The site on this ArsR family transcriptional regulator poses a mixed chemical problem. It combines small side chains and hydrophobic patches with exposed backbone groups in a loop, and it has basic residues at one edge. A binder has to cover the nonpolar surface while offering partners to the polar groups it shields from water.

Target sequence: MVNSYPDPSTAVFAALGDPTRQHLVRLLATGESTVSALAAQLPISLPGTLKHLGVLERAGIIDRTKSGRTVTVSLRPQSLADAEAWLRRNRTFWTQQLGNLADSFTTEEQG

Starting nanobody (VHH): EVQLVESGGGVVQPGGSLRLSCAASGFKFRSDVMYWYRQAAGIERELIASIEPDDPPGYVDSVKGRFTISRDNSENTMYLQMNSLRAEDTGLYYCAKHKRRRLRGYSGKWGANLVWGQGTLVTVSS

Here is the predicted structure of the unmutated complex.
């Protein structure tokens, strides 16, 4: 069975629908980090931290790289581009619709 | 006043064992996630194990199968049983807990959201 493949933005929005994962992304926006450093910023266990990172990784938002006993985490380039584009398209649509409605009222009141 | 005091460190031969203790006070120990970190010279502190009140503990790969974290809520004490010790396990071992249970109020600065013990030194050498 072939489902309509989810818009890449759908996977990103689903992954970011959690405050903990939003916090992780904010931390990584300033540069790469390690699992140990990220875990220090979350009031949850190591398995919990790894679970959240797994969700972000499956959504294509982060990469993990192991070197020795260190696991480094970074945002993937362009990972949020599709979600940003989706939001921009929808915001522009509503701005245009509200502008058209406002122009209609303004023209009617003047005329 | 949250206090965490580690003990049990020492010098041991490779392949040996040590048991670390973390005596806790000033908070509801039985309800918090507790952590062991370690720090080798010249390296950032590394999370090695965590334990939740009711769930199985978690370990990083480098210690899995050799280290066992446990807690005794009646004594407000967390333990780390370290077996099959290797030279690479040498370092200061810290117990830690988060200052808050929720993300509200969390700082992005490393270590700012944790309460640390003083550390106990483990040396694994021939």
């Amino acid at each position: 069975m072939v489902n309509s493949y989810p818009d890449p933005s759908t996977a990103v929005f689903a992954a970011l629908g959690d405050p903990t994962r939003q916090h992780l992304v904010r931390l990584l926006a300033t540069g790469e980090s390690t699992v140990s450093a990220l875990a220090a910023q979350l009031p949850i266990s190591l398995p919990g931290t790894l679970k959240h990172l797994g969700v972000l990784e499956r959504a294509g938002i982060i990469d993990r790289t192991k070197s020795g006993r260190t696991v480094t985490v970074s945002l993937r380039p362009q990972s949020l581009a599709d979600a940003e584009a989706w939001l921009r398209r929808n915001r522009t649509f509503w701005t245009q619709q509200l502008g058209n409605l406002a122009d209609s009222f303004t023209t009617e009141e003047q005329g | 006043e949250v206090q965490l005091v580690e003990s049990g460190g020492g010098v041991v031969q490779p392949g040996g064992s040590l048991r670390l203790s973390c005596a806790a006070s000033g908070f509801k120990f039985r309800s918090d996630v507790m952590y062991w970190y370690r720090q080798a010279a010249g390296i950032e502190r590394e999370l090695i194990a965590s334990i939740e009140p009711d769930d199985p503990p978690g370990y990083v790969d480098s210690v899995k199968g050799r280290f066992t974290i446990s807690r005794d809520n009646s004594e407000n004490t967390m333990y780390l049983q370290m077996n099959s010790l290797r030279a690479e396990d040498t370092g200061l071992y810290y117990c830690a807990k988060h200052k808050r249970r929720r993300l509200r109020g969390y700082s992005g600065k490393w270590g700012a959201n944790l309460v640390w013990g003083q550390g106990t030194l483990v040396t694994v050498s021939s």

All structures and outcomes here are model predictions, and none has been checked by experiment. Numbering runs sequentially along each chain, with no antibody scheme, and residues belong to the nanobody unless marked as the target's. Each candidate is made from and compared with the current lead, initially the starting design.

## Candidate 1: G111T

G111 in CDR3 only grazes target Q41. With threonine here, the design is predicted to bind far worse. The variant cannot be placed reliably on the target, so contacts offer no explanation, though the loop may need glycine's flexibility or small size.

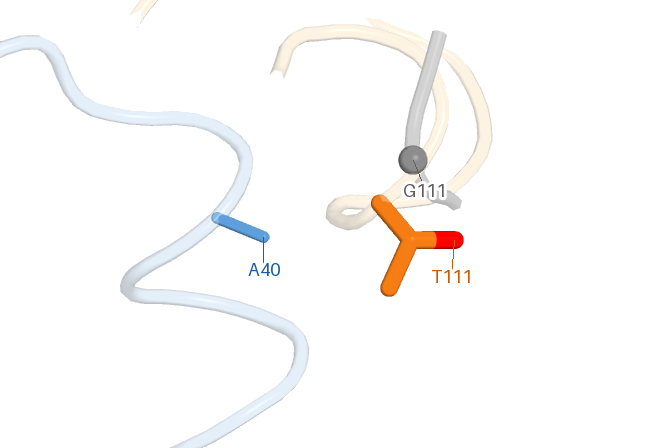
G111T is laid onto the earlier design's pose near target A40, with the old side chain in gray, the new one in orange and the target in blue. Dashes in these pictures mark polar contacts in a single prediction; some don't hold up in repeat predictions, and the text doesn't count them.

## Candidate 2: R100Y

R100 in CDR3 makes marginal contact with target P43. The tyrosine variant outperforms the start in silico and becomes the current lead.

Y100 is just as marginal a contact, but its neighbors shift: Y106 trades target Q41 and P43 for target H23 and L27, and H98 loses contact with target Q41. The benefit may therefore be indirect, coming from the shape of CDR3.

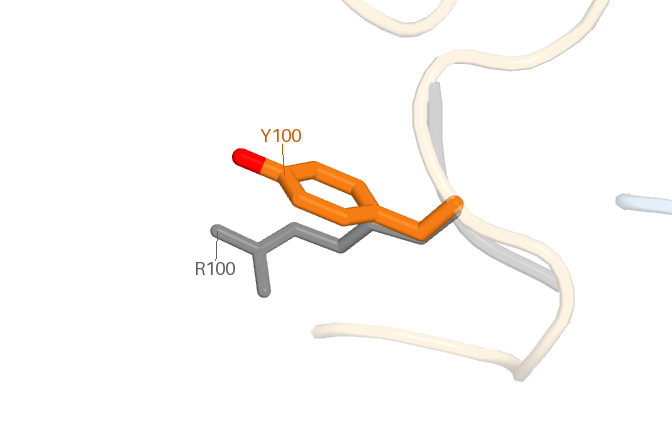
R100Y is shown with no target residue close enough to draw.

## Candidate 3: Y35W

Y35 in CDR1 rests against target I44 and hydrogen-bonds to its backbone. Tryptophan is predicted to weaken binding greatly, so tyrosine stays. W35 contacts target P43 and I44, but the hydrogen bond is gone. A larger ring probably cannot make up for a hydroxyl placed to meet the backbone.

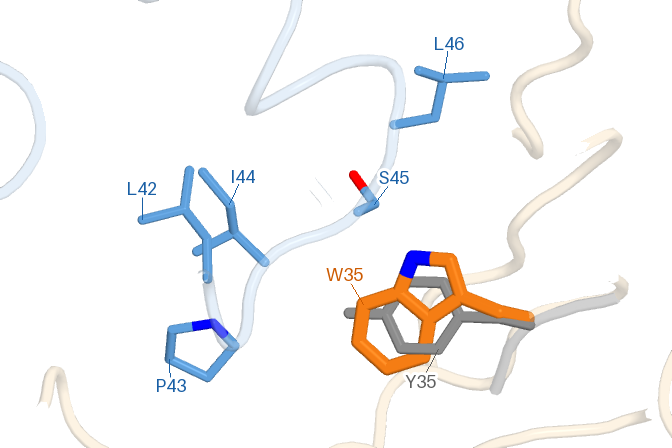
Y35W is shown beside target residues L42 through L46.

## Candidate 4: L103S

L103 in CDR3 lies against target P19 and H23. The predicted effect of serine is negative, and the lead is unchanged. S103 touches target P43 instead, while Y106 loses target L27. Serine is likely too short and polar to cover the helical patch that leucine reaches.

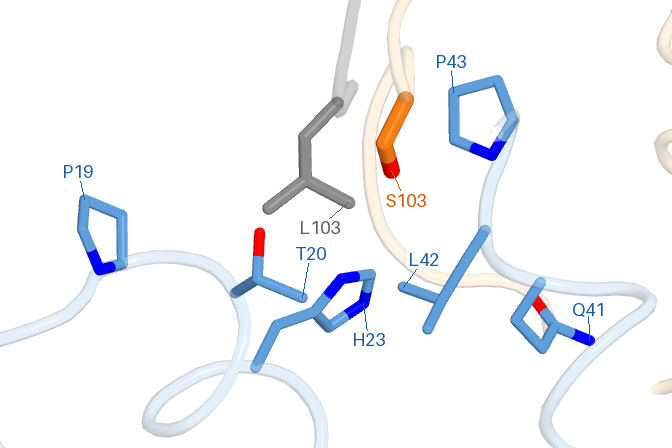
L103S is shown with target P19, T20, H23 and Q41 through P43.

## Candidate 5: G111Y

In the current lead, G111 has no consistent contact with the target. The tyrosine variant underperforms by a wide margin in silico and is dropped. As with threonine, no dependable binding arrangement emerges. Two quite different side chains giving this result suggests a constraint on space or backbone geometry.

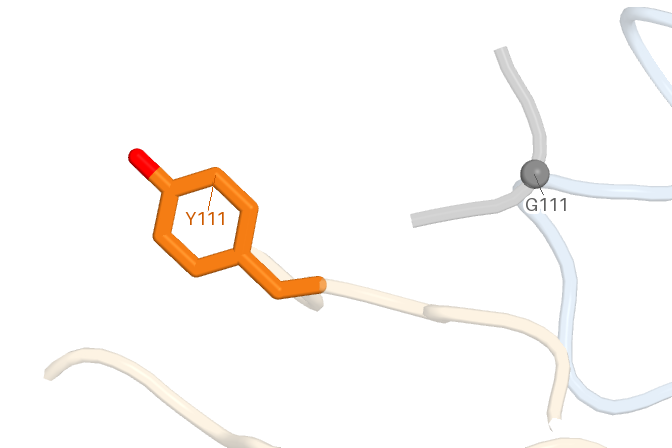
G111Y is laid onto the earlier design's pose, with no target residue near enough to draw.

## Candidate 6: L114Y

L114, late in CDR3, sits against target A40. Tyrosine is predicted to destabilize the complex, so leucine remains. Y114 still touches target A40, while Y106 loses target L27. The contacts say little about the cause, but an aliphatic side chain may fit alanine's methyl group better than a rigid phenol does.

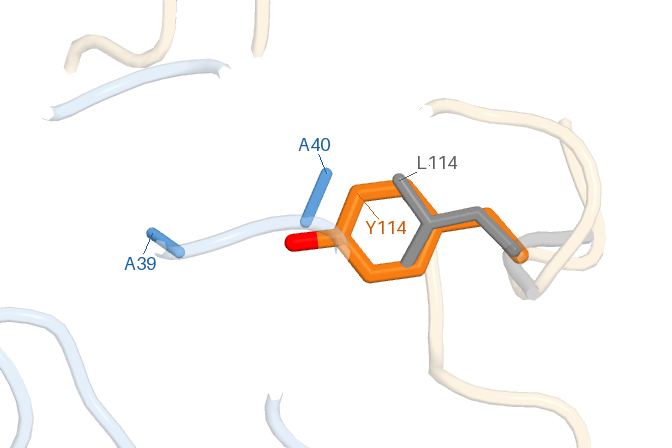
L114Y is shown next to target A39 and A40.

## Candidate 7: V33I

V33 in CDR1 contacts target I44 and S45. Isoleucine is predicted to strengthen binding, and it joins R100Y in the current lead.

I33 keeps the same partners, and H98 regains contact with target Q41. Isoleucine retains valine's beta branch and adds a carbon, so it plausibly fills a little spare room against the target loop.

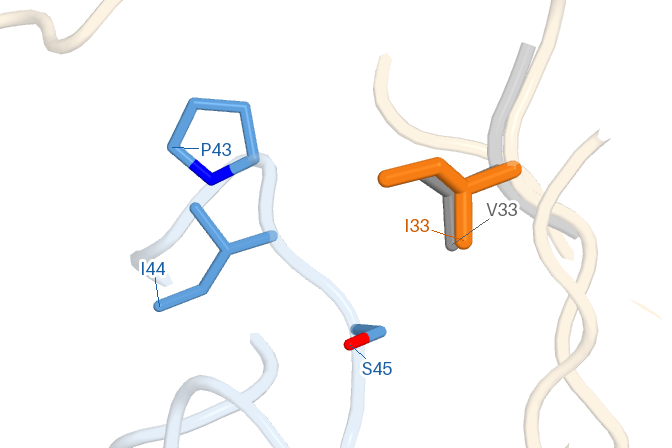
V33I is shown with target P43, I44 and S45.

## Candidate 8: L114G

This mutation removes the L114 side chain that covers target A40. The variant is predicted to bind worse and is not kept. G114 has no stable target contact, although hydrogen bonds appear between Y37 and the backbone of target A40, and between the K109 backbone and target Q41. These apparently do not repay the lost hydrophobic contact, and glycine may also loosen the loop.

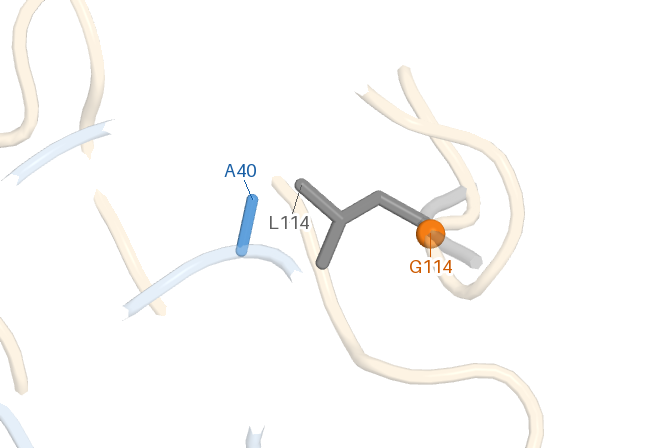
L114G is shown next to target A40.

## Candidate 9: L103S with I33 present

Serine again replaces L103, which still contacts target P19 and H23. This candidate underperforms the current lead in silico, so leucine stays. S103 only brushes target P43, and Y106 again loses target L27. The same result on a different background supports a role for leucine in covering the helix.

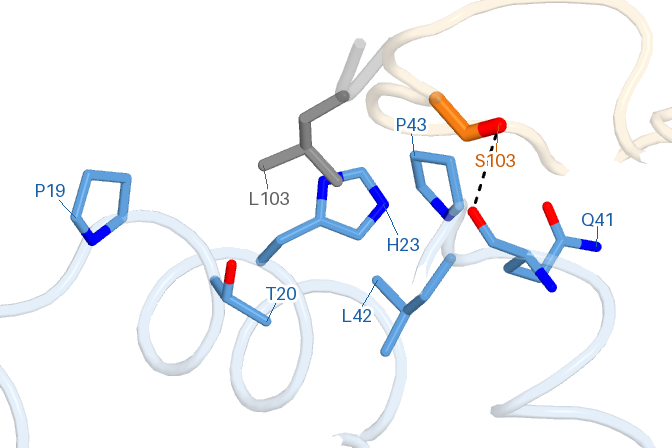
L103S is shown among target P19, T20, H23, Q41, L42 and P43.

## Candidate 10: R102S

R102 in CDR3 has only glancing contact with target P43. Serine leaves predicted binding about the same, and the lead keeps arginine.

S102 is equally peripheral, which probably explains the tolerance. Y106 gains target L42 and P43 but loses target L27, and H98 loses target Q41. Losing the contact with target L27 therefore does not always bring a penalty.

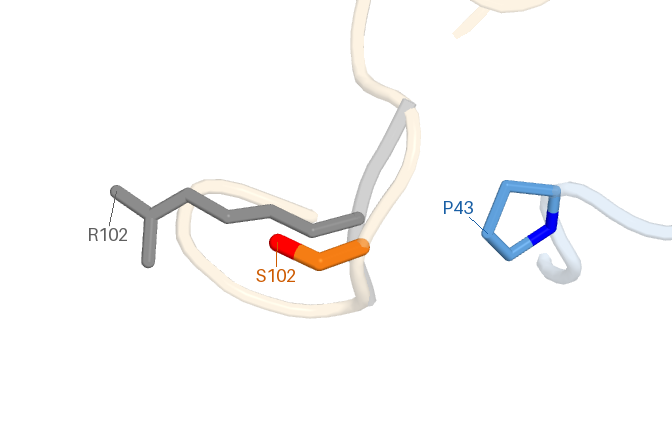
R102S is shown near target P43.

## Candidate 11: S107K

S107 in CDR3 makes no persistent target contact. Lysine has a negative predicted effect and is not carried forward. K107 does not engage the target either, so the contacts leave this result unexplained. One possibility is that extra positive charge disturbs a loop already rich in arginine and lysine.

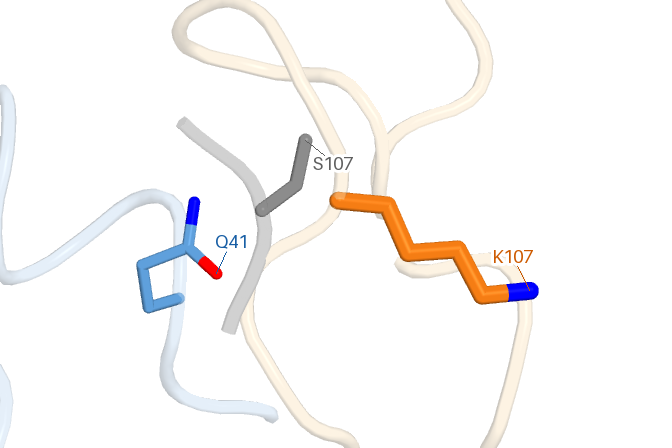
S107K is shown near target Q41.

## Candidate 12: I33M

I33 rests against target I44 and S45. Methionine is predicted to destabilize the complex severely, so isoleucine is retained.

M33 reaches the same residues and L103 gains target P43, but S50 loses its packing against target L46, and Y106 loses target L27. Taken with V33I, this suggests a snug space that suits a compact, branched side chain better than a long, flexible one.

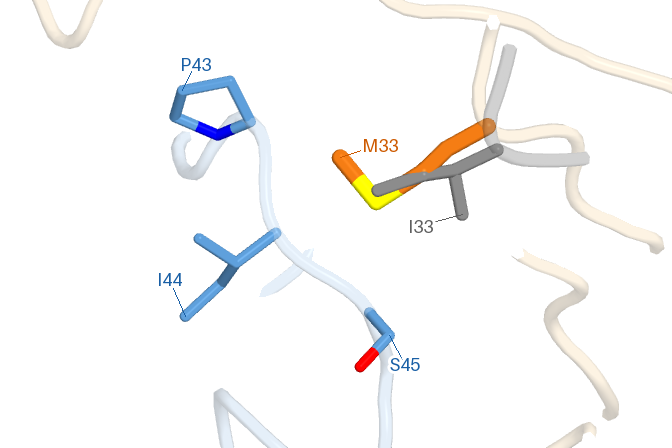
I33M is shown with target P43, I44 and S45.

## Candidate 13: H98Q

H98 in CDR3 hydrogen-bonds to the backbone of target A39 and L42 and contacts target A40 through P43. The glutamine variant is predicted to bind better and becomes the current lead.

Q98 hydrogen-bonds to the backbone of target A40 and L42, and its packing narrows to target L42 and P43. The flexible amide may meet these backbone groups with better geometry than histidine's ring, which could outweigh the smaller footprint.

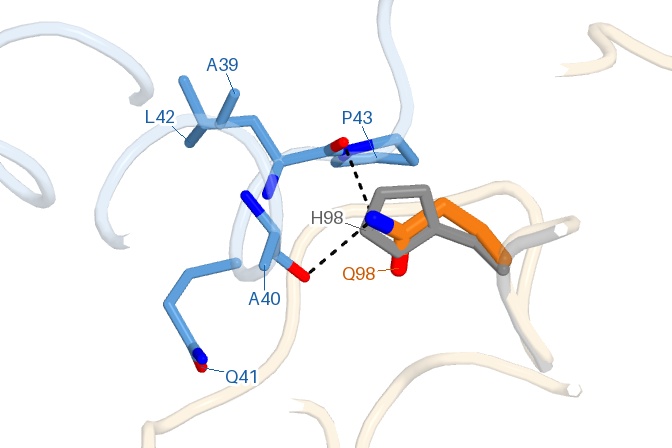
H98Q is shown along target residues A39 through P43.

## Candidate 14: L103D

L103 now contacts target P19, H23 and P43. Aspartate is predicted to weaken binding sharply, and the lead stands. D103 holds no regular contact with the target, and the hydrogen bond between the R104 backbone and target H23 disappears. Burying a carboxylate against prolines is likely costly, consistent with the milder penalty for uncharged serine.

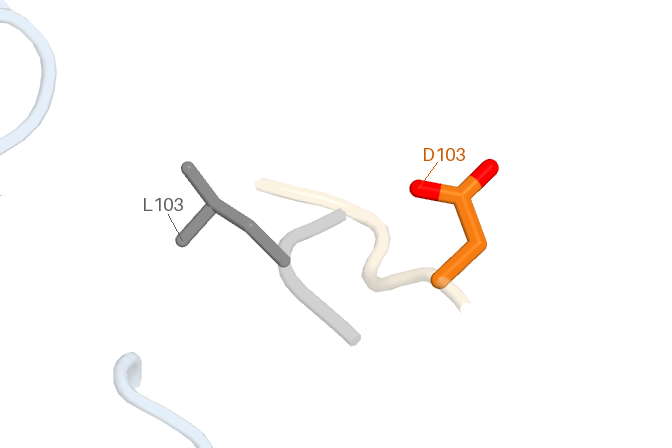
L103D is shown with the old binder laid onto the new pose and no target residue close enough to draw.

## Candidate 15: Y59D

Y59 in CDR2 lightly touches target L46. The predicted effect of aspartate is strongly negative, so tyrosine stays. The modelled complex is too uncertain for its contacts to be read. The ring may support the nanobody's own binding surface, or a charge may be unwelcome near the target's leucine.

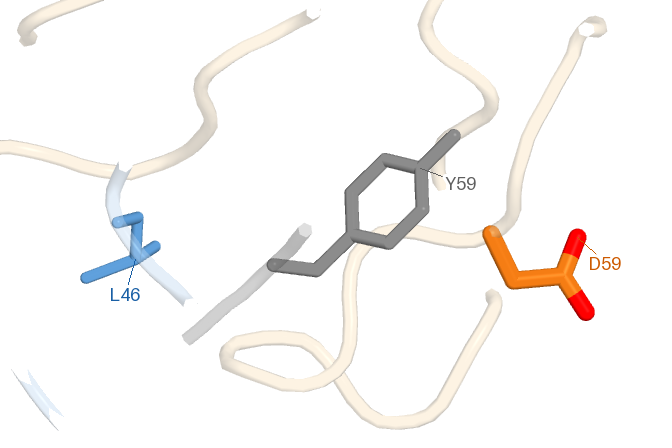
Y59D is laid onto the earlier design's pose beside target L46.

## Candidate 16: Q98I

Q98 hydrogen-bonds to the backbone of target A40 and L42 and lies against target L42 and P43. Isoleucine underperforms in silico, and glutamine is kept. I98 retains only the contact with target P43. Its side chain cannot form hydrogen bonds, whereas both glutamine and histidine can, which is the likely reason.

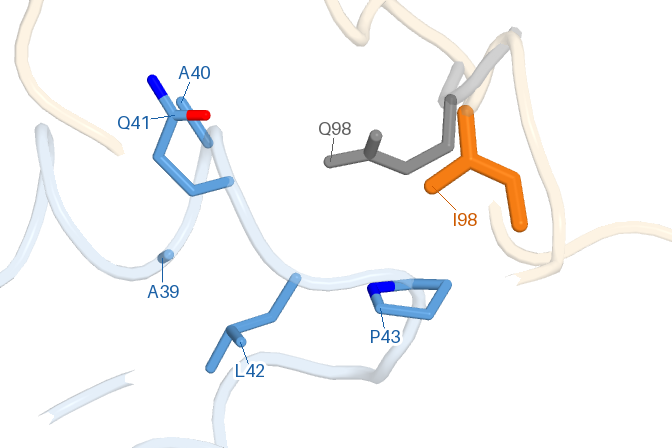
Q98I is shown along target residues A39 through P43.

## Candidate 17: S50L

S50 in CDR2 nestles against target S45 and L46 and hydrogen-bonds to the latter's backbone. With leucine, the design is predicted to bind far worse, so serine remains. No reliable placement on the target is found. Leucine removes the hydroxyl and probably crowds a spot where the chains approach closely.

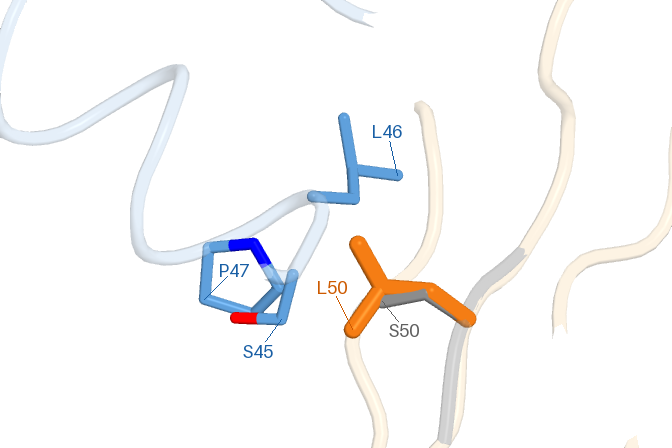
S50L is laid onto the earlier design's pose with target S45, L46 and P47.

## The best design

Candidate 13, carrying V33I, H98Q and R100Y, is the best overall. It far outperforms the start in silico, and its interface is predicted with moderate confidence.

Final sequence: EVQLVESGGGVVQPGGSLRLSCAASGFKFRSDIMYWYRQAAGIERELIASIEPDDPPGYVDSVKGRFTISRDNSENTMYLQMNSLRAEDTGLYYCAKQKYRRLRGYSGKWGANLVWGQGTLVTVSS

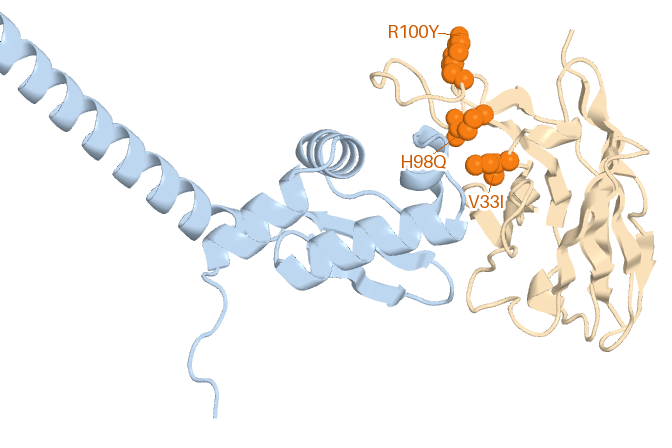
The final complex is shown with the target in pale blue, the binder in pale orange and the side chains that differ from the start as orange spheres.

## What this target wants from a binder

The predictions favor polar side chains that meet the target's backbone between A40 and L46: glutamine at binder position 98, tyrosine at 35 and a small serine at 50. Around them, they favor well-fitted aliphatic residues, with I33 against target I44 and S45, L103 over target P19, H23 and P43, and L114 on target A40. Y100, G111 and Y59 are also preferred despite having little direct contact, possibly because they shape the binding surface.

The modelled interface also includes a salt bridge from E46 to target R69, hydrogen bonds from E52 to target S45 and from N113 to target Q41, and L47 and W110 around target S36. These positions are not varied, so their importance is untested.

The predictions argue against extra bulk at binder positions 35 and 50, replacing the glycine at 111, and methionine at 33. They also disfavor small polar or acidic residues at 103, aspartate at 59, lysine at 107, tyrosine or glycine at 114, and a side chain at 98 that cannot hydrogen-bond to the target's backbone.